# Reshaping a nanobody against a winged helix-turn-helix regulator

A tryptophan, with its broad two-ring side chain, sits just before a proline in one helix of our target, a winged helix-turn-helix transcriptional regulator from Actinomycetes. The binder is a 118-residue nanobody, numbered sequentially along its chain.

Target sequence: MALPRTYESQNCSIARSLEVVGDRWTLLVIRSAFEGVRRFDDFQDVLGVARNVLTDRLNRLCDEGIMRRVPYQVRPERHEYRLTRKGVELWPAMMTLLMWGDRHYAPEGAPGDRRPSGL

Starting nanobody: QVQLQESGGGLVQAGGSLRLSCAASAADPNIYPVGWYRQAPGKERAAAAAALRDGSTIAADSVKGRFTISRDNAKNTVYLQMNSLKPEDTAVYYCAALDYGGGGRLYWGQGTQVTVSS

Predicted starting complex, target first:
Amino acid sequence: MALPRTYESQNCSIARSLEVVGDRWTLLVIRSAFEGVRRFDDFQDVLGVARNVLTDRLNRLCDEGIMRRVPYQVRPERHEYRLTRKGVELWPAMMTLLMWGDRHYAPEGAPGDRRPSGL
Amino acid sequence: QVQLQESGGGLVQAGGSLRLSCAASAADPNIYPVGWYRQAPGKERAAAAAALRDGSTIAADSVKGRFTISRDNAKNTVYLQMNSLKPEDTAVYYCAALDYGGGGRLYWGQGTQVTVSS
């Protein structure tokens, strides 16, 4: 059965959160920001996501006040994307998801031996 | 520059206890200690325990029931009480902190050695 495109019929805060962070790549953009990634091209390099998709995710995160743009160059104008206080409040959820994923989905003899990211 | 003050490590026999502490400098009001990671010899750094701003805690399965994390908000300090220590708890323990004003990056303390002898 196909689900609705939005969760408007779901009266719960998880559904409202998913309207903001539930699109593909969005949580990984946030994870990369916790790891110190700030610039558009660096996000694109790390994630391998199409440019138009990344633009959409970063614009949405800025519109929701999860991230903000910070200028670092004037000519030409360039800016970084940084987490706001609202965005930083997602850290516990990201950490819990990481631990759960490691417990249940980490392949034998593989990512569990890798250096953990900043999450 | 982020400055975290870690203390409490050392050598202890199996079954013993240690208490780690980590405080952020008052000069860095946006730096917020959130928990502890540890790195055992030959292993990657992994999360051990975290204290959330609402007072709740999370802990890795390997330390649940033995490690208790707590927070003193007035001192901007997190504590890790480690009980029933085992040789496999031997690791460098790193305080982790979030920079709420600097875009949410995680920062690490210098690390404190915990050695549990059998």

All structures and outcomes here are computed predictions, with no binding experiments behind them. Each variant is built on the current lead and replaces it only if it fares better. The first lead is the starting nanobody, which has no reliable pose on the target.

## I58E, Y100N and L106I

These substitutions alter Ile58 in CDR2 and Tyr100 and Leu106 in CDR3, none with known contacts. Do they make a weaker binder?

Prediction: yes, weaker. The variant also lacks a reliable pose, so contacts cannot explain the decline.

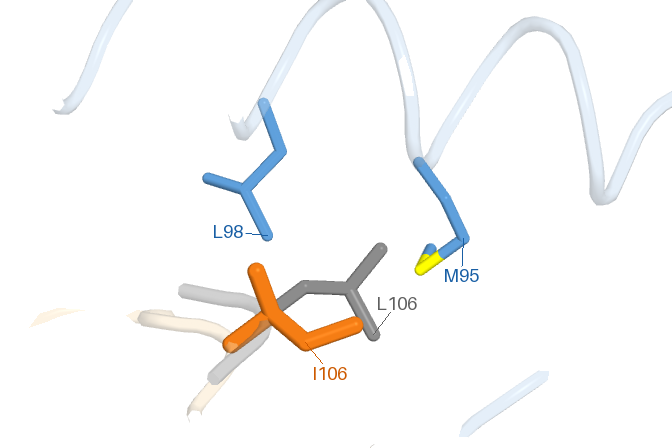
L106I near target Met95 and Leu98, with the old binder laid onto the new pose; close-ups show old side chains gray, new ones orange and target residues blue. Dashes in these pictures mark polar contacts in a single prediction; some don't hold up in repeat predictions, and the text doesn't count them.

## I58N and L98A

Still without a pose to consult, we make Ile58 polar and shorten Leu98 in CDR3. Is binding better?

Prediction: no, worse. Both substitutions remove hydrophobic surface, but the placement remains too uncertain to blame either.

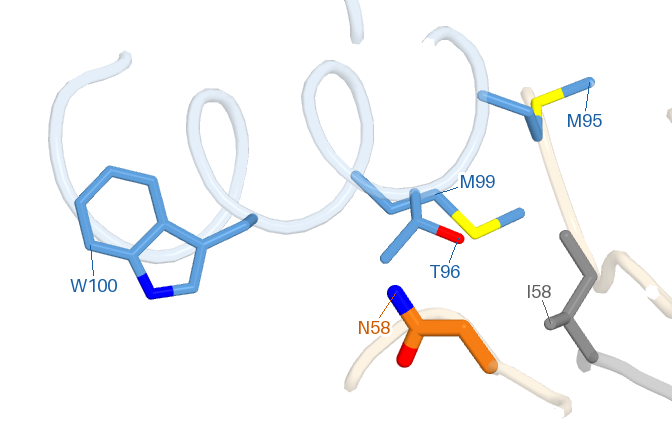
I58N with target Met95, Thr96, Met99 and Trp100.

## N30I

Asn30 in CDR1, with no established partner, becomes isoleucine. Would that help or hurt?

Prediction: it helps, and this variant becomes the lead. A credible pose appears, with Ile30 just grazing target Arg85. So light a contact explains little; the branched side chain may instead influence the loop's shape.

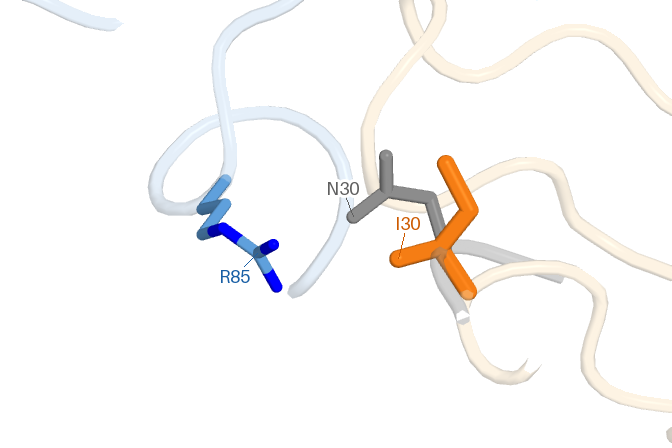
N30I beside target Arg85.

## V34D, L52F and L98F

Val34 in CDR1 rests on target Trp91, Leu52 in CDR2 on Pro92, and Leu98 on Phe34 and Trp91. Is the triple variant better, worse or equivalent?

Prediction: worse, with no dependable pose. A charge against tryptophan could be costly, as could the added bulk, but the three effects cannot be separated.

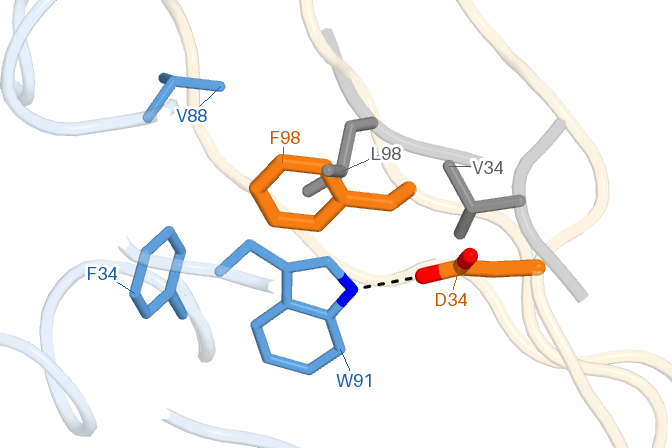
L98F and V34D with target Phe34, Val88 and Trp91.

## G101D

Gly101 in CDR3 only brushes target Arg68. Does aspartate here hurt or help?

Prediction: it helps, and joins the lead. Asp101 forms a salt bridge with target Arg85. The likely benefit is a charge pairing that glycine, with no side chain, cannot offer.

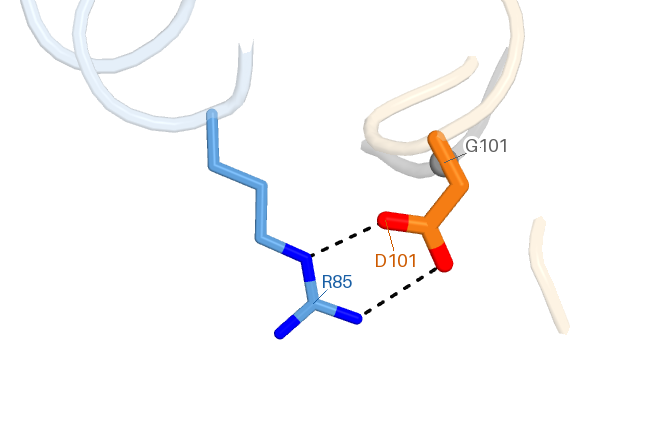
G101D beside target Arg85.

## L52M and G104N

Leu52 lies against target Trp91 and Pro92, while CDR3's Gly104 skims Ala33, Phe34, Arg38, Leu83 and Val88. Might this pair weaken binding?

Prediction: yes, greatly, and the pose becomes uncertain. With so many close neighbours, position 104 may have no room for a side chain, though methionine could share the blame.

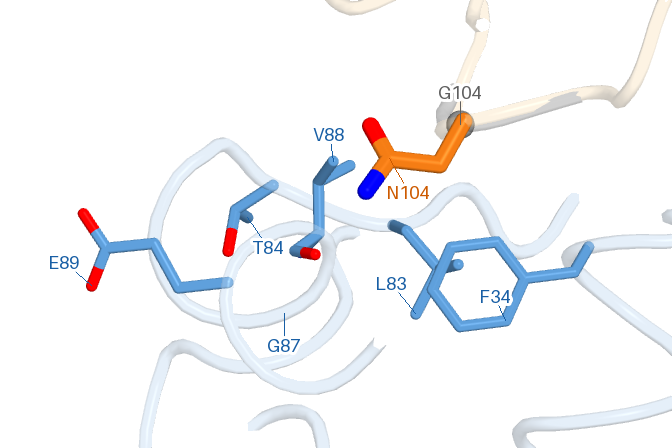
G104N laid onto the earlier design's pose, near target Phe34, Leu83 and Val88.

## R53G

Arg53 in CDR2 makes no lasting contact with the target. Does glycine improve binding?

Prediction: no, it is far worse, and no convincing pose remains. Contacts do not explain this. Glycine may loosen the loop that presents neighbouring Leu52.

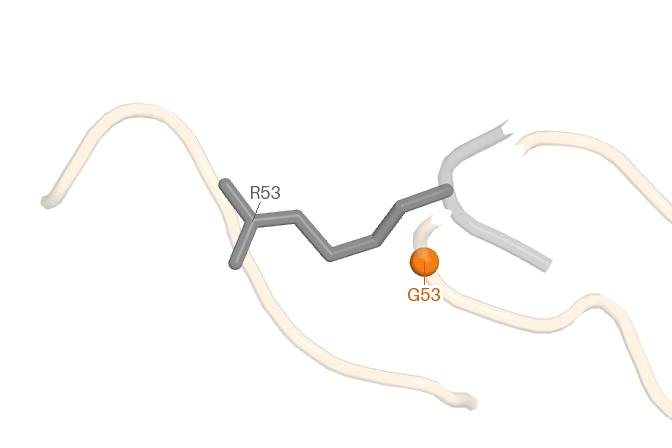
R53G laid onto the earlier design's pose, with no target residue close enough to draw.

## I58W

Ile58 nestles against target Pro92, Met95 and Met99. Would a tryptophan help or hurt?

Prediction: it hurts, leaving the placement unresolved. Tryptophan keeps the hydrophobic character, so its size and shape are the likelier problem.

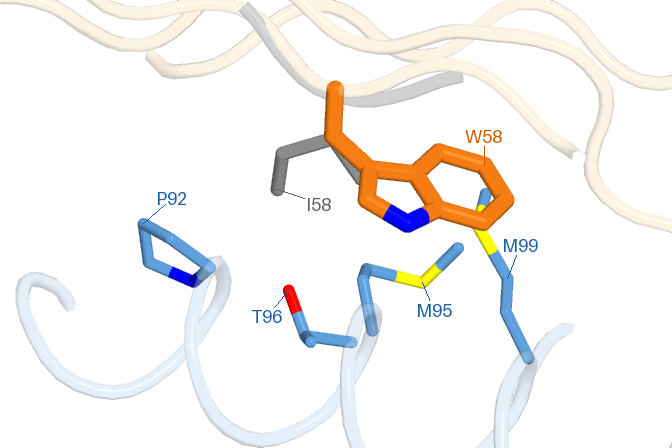
I58W laid onto the earlier design's pose, near target Pro92, Met95, Thr96 and Met99.

## L98M and R105Y

In CDR3, Leu98 contacts target Phe34 and Trp91, and Arg105 lies over Gly36. How does this pair compare: better, worse or the same?

Prediction: much worse, without a trustworthy pose. Methionine may fit the aromatic rings less snugly, or tyrosine may sit badly against the target's loop.

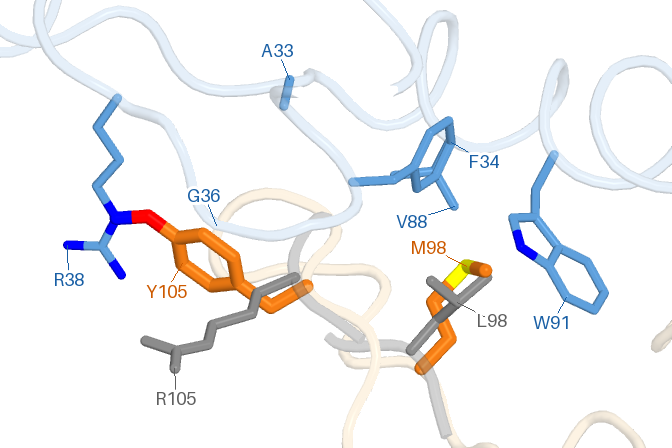
R105Y and L98M with target Phe34, Gly36, Arg38 and Trp91.

## L52F, R53L and G102L

Leu52 touches target Trp91 and Pro92, Arg53 has no steady partner, and CDR3's Gly102 hydrogen-bonds through its backbone to Arg82. Do these substitutions hurt or help?

Prediction: they help, and all three carry forward. Phe52 keeps both contacts and adds Met95, although Ile58 loses Pro92. Leu102 retains the backbone bond, and Leu53 has no steady partner either.

The wider ring plausibly covers more of the helix, but it cannot take sole credit. Its appearance here does suggest that it was not the main problem alongside V34D and L98F.

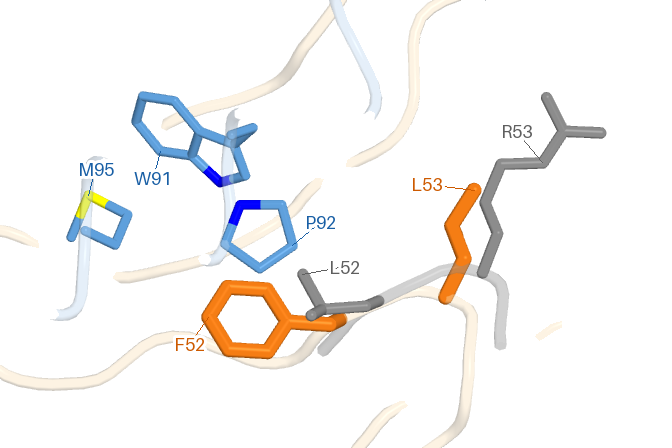
L52F and R53L with target Trp91, Pro92 and Met95.

## V34F and F52L

Val34 sits on target Trp91, and Phe52 spans Trp91, Pro92 and Met95. Does swapping in these residues give a weaker binder?

Prediction: yes, far weaker. The binder's new Phe34 hardly reaches Trp91, Leu52 gives up Met95, and Leu102 loses its bond to Arg82. Binder Pro33, Ala47 and Ala60 gain contacts with Trp91, Met95 and Met99 respectively, suggesting a shifted fit that fails to repay those losses.

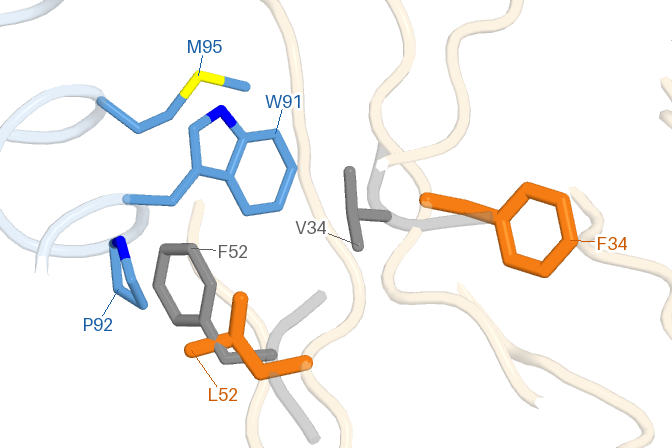
F52L and V34F with target Trp91, Pro92 and Met95.

## Y100N and L106P

Tyr100 leans on target Val88. Leu106 touches Trp91 and shares a backbone-to-backbone hydrogen bond with target Phe34. Is binding better after these changes?

Prediction: no, considerably worse, with the pose in doubt. Proline lacks a backbone NH and restricts the chain, which could break that bond, while asparagine gives up the aromatic ring.

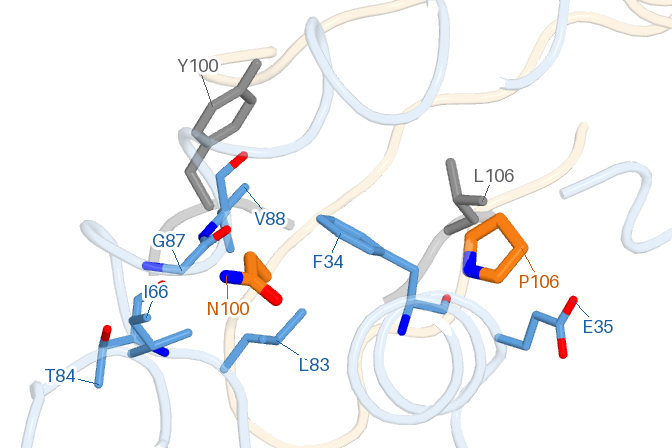
L106P and Y100N laid onto the earlier design's pose, near target Phe34, Glu35 and Val88.

## P29T and P33S

Neither of these CDR1 prolines holds a steady target contact. Would replacing them help or hurt?

Prediction: it helps greatly, and both substitutions enter the lead. Thr29 makes no steady contact and Ser33 only grazes target Trp91, but binder Tyr32 now settles onto Val88, Glu89 and Pro92 as Val34 leaves Trp91. Removing one or both rigid prolines probably lets the loop present its tyrosine.

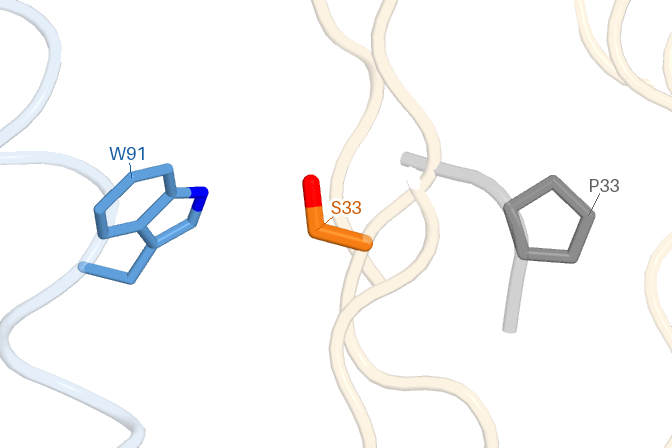
P33S near target Trp91, with the old binder laid onto the new pose.

## S33A

Ser33, in light contact with target Trp91, loses its hydroxyl. Better, worse or equivalent?

Prediction: worse. Ala33 does pack against Trp91, but binder Tyr37 and Ala50 lose Met95, and Ala47 loses Met99. The local gain seems to cost contact farther along the helix.

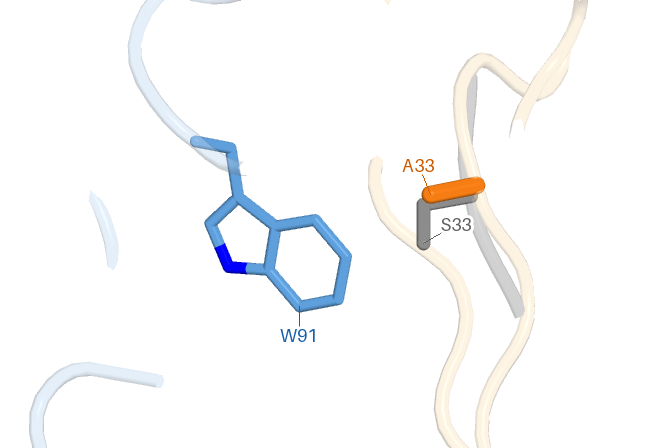
S33A beside target Trp91.

## F52W, D101N and G104L

Phe52 covers target Trp91, Pro92 and Met95, Asp101 pairs with Arg85, and Gly104 passes close to Phe34, Leu83 and their neighbours. Does changing all three hurt or help?

Prediction: it hurts badly, and no firm pose emerges. Asparagine cannot form the salt bridge, and the other two substitutions risk crowding. Any of them could be responsible.

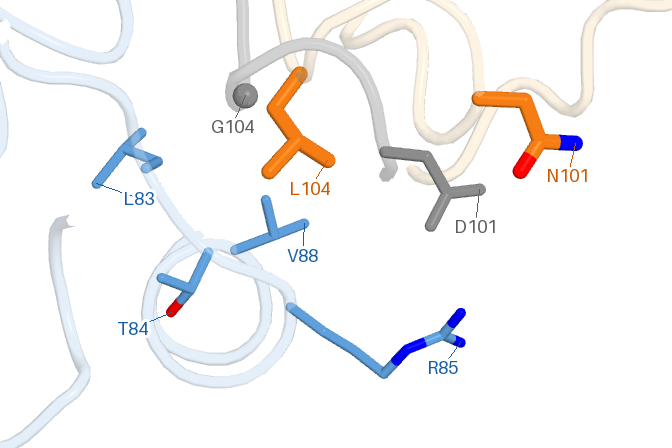
G104L and D101N with target Leu83, Thr84, Arg85 and Val88.

## S33L and L106W

Ser33 skims target Trp91, while Leu106 touches Trp91 and Leu119 and bonds to the backbone of Phe34. Do larger side chains weaken binding?

Prediction: yes, severely, and the placement is again uncertain. Both add bulk around the same tryptophan, so crowding is a reasonable guess.

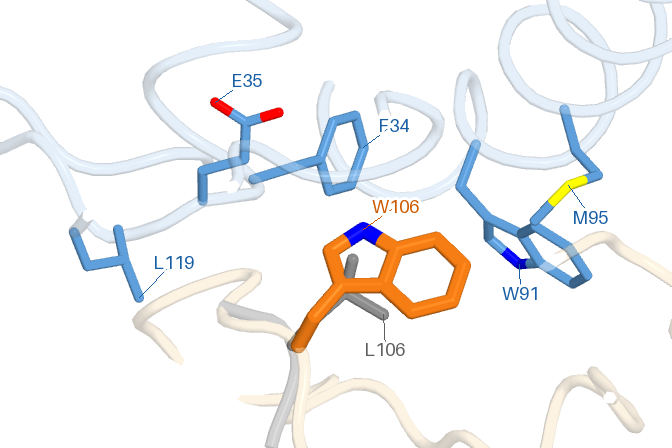
L106W with target Phe34, Glu35, Trp91, Met95 and Leu119.

## The resulting nanobody

The best design combines P29T, N30I, P33S, L52F, R53L, G101D and G102L. It has a confidently modelled interface and is predicted to bind far better than the start.

Final sequence: QVQLQESGGGLVQAGGSLRLSCAASAADTIIYSVGWYRQAPGKERAAAAAAFLDGSTIAADSVKGRFTISRDNAKNTVYLQMNSLKPEDTAVYYCAALDYDLGGRLYWGQGTQVTVSS

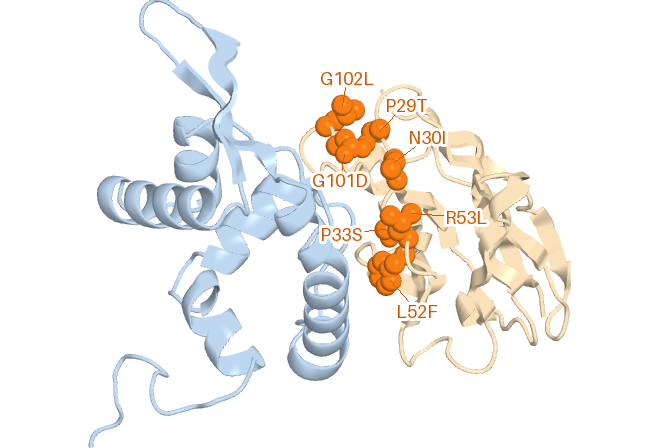
The whole final complex, with the target pale blue, the binder pale orange and side chains that differ from the start as orange spheres.

## What this target wants

The predictions favor closely fitted hydrophobic side chains along the target's helical face. Binder Leu98 and Leu106 flank Trp91, Phe52 spans Trp91, Pro92 and Met95, and Ile58 meets Met95 and Met99. Tyr32 and Tyr100 both cover Val88 and Glu89, with Tyr100 also hydrogen-bonding to Glu89.

Around that patch, the models favor acidic partners for target arginines: Asp101 for Arg85 and framework Asp61 for Arg103. The CDR3 backbone matters too, with Gly103 bonding to target Arg38 and Leu83, and Leu106 to Phe34. Framework Tyr37, Ala47, Glu44, Arg45 and Trp108 extend the packing to target Met95, Met99, Pro116 and Leu119.

The predictions also favor isoleucine at binder position 30, serine at 33 and a CDR1 relieved of its two prolines. They argue against glycine at 53 and tryptophan at 58. More tentatively, since these substitutions only come in groups, they discourage any side chain at 104 and replacing Val34, Leu98, Tyr100 or Leu106.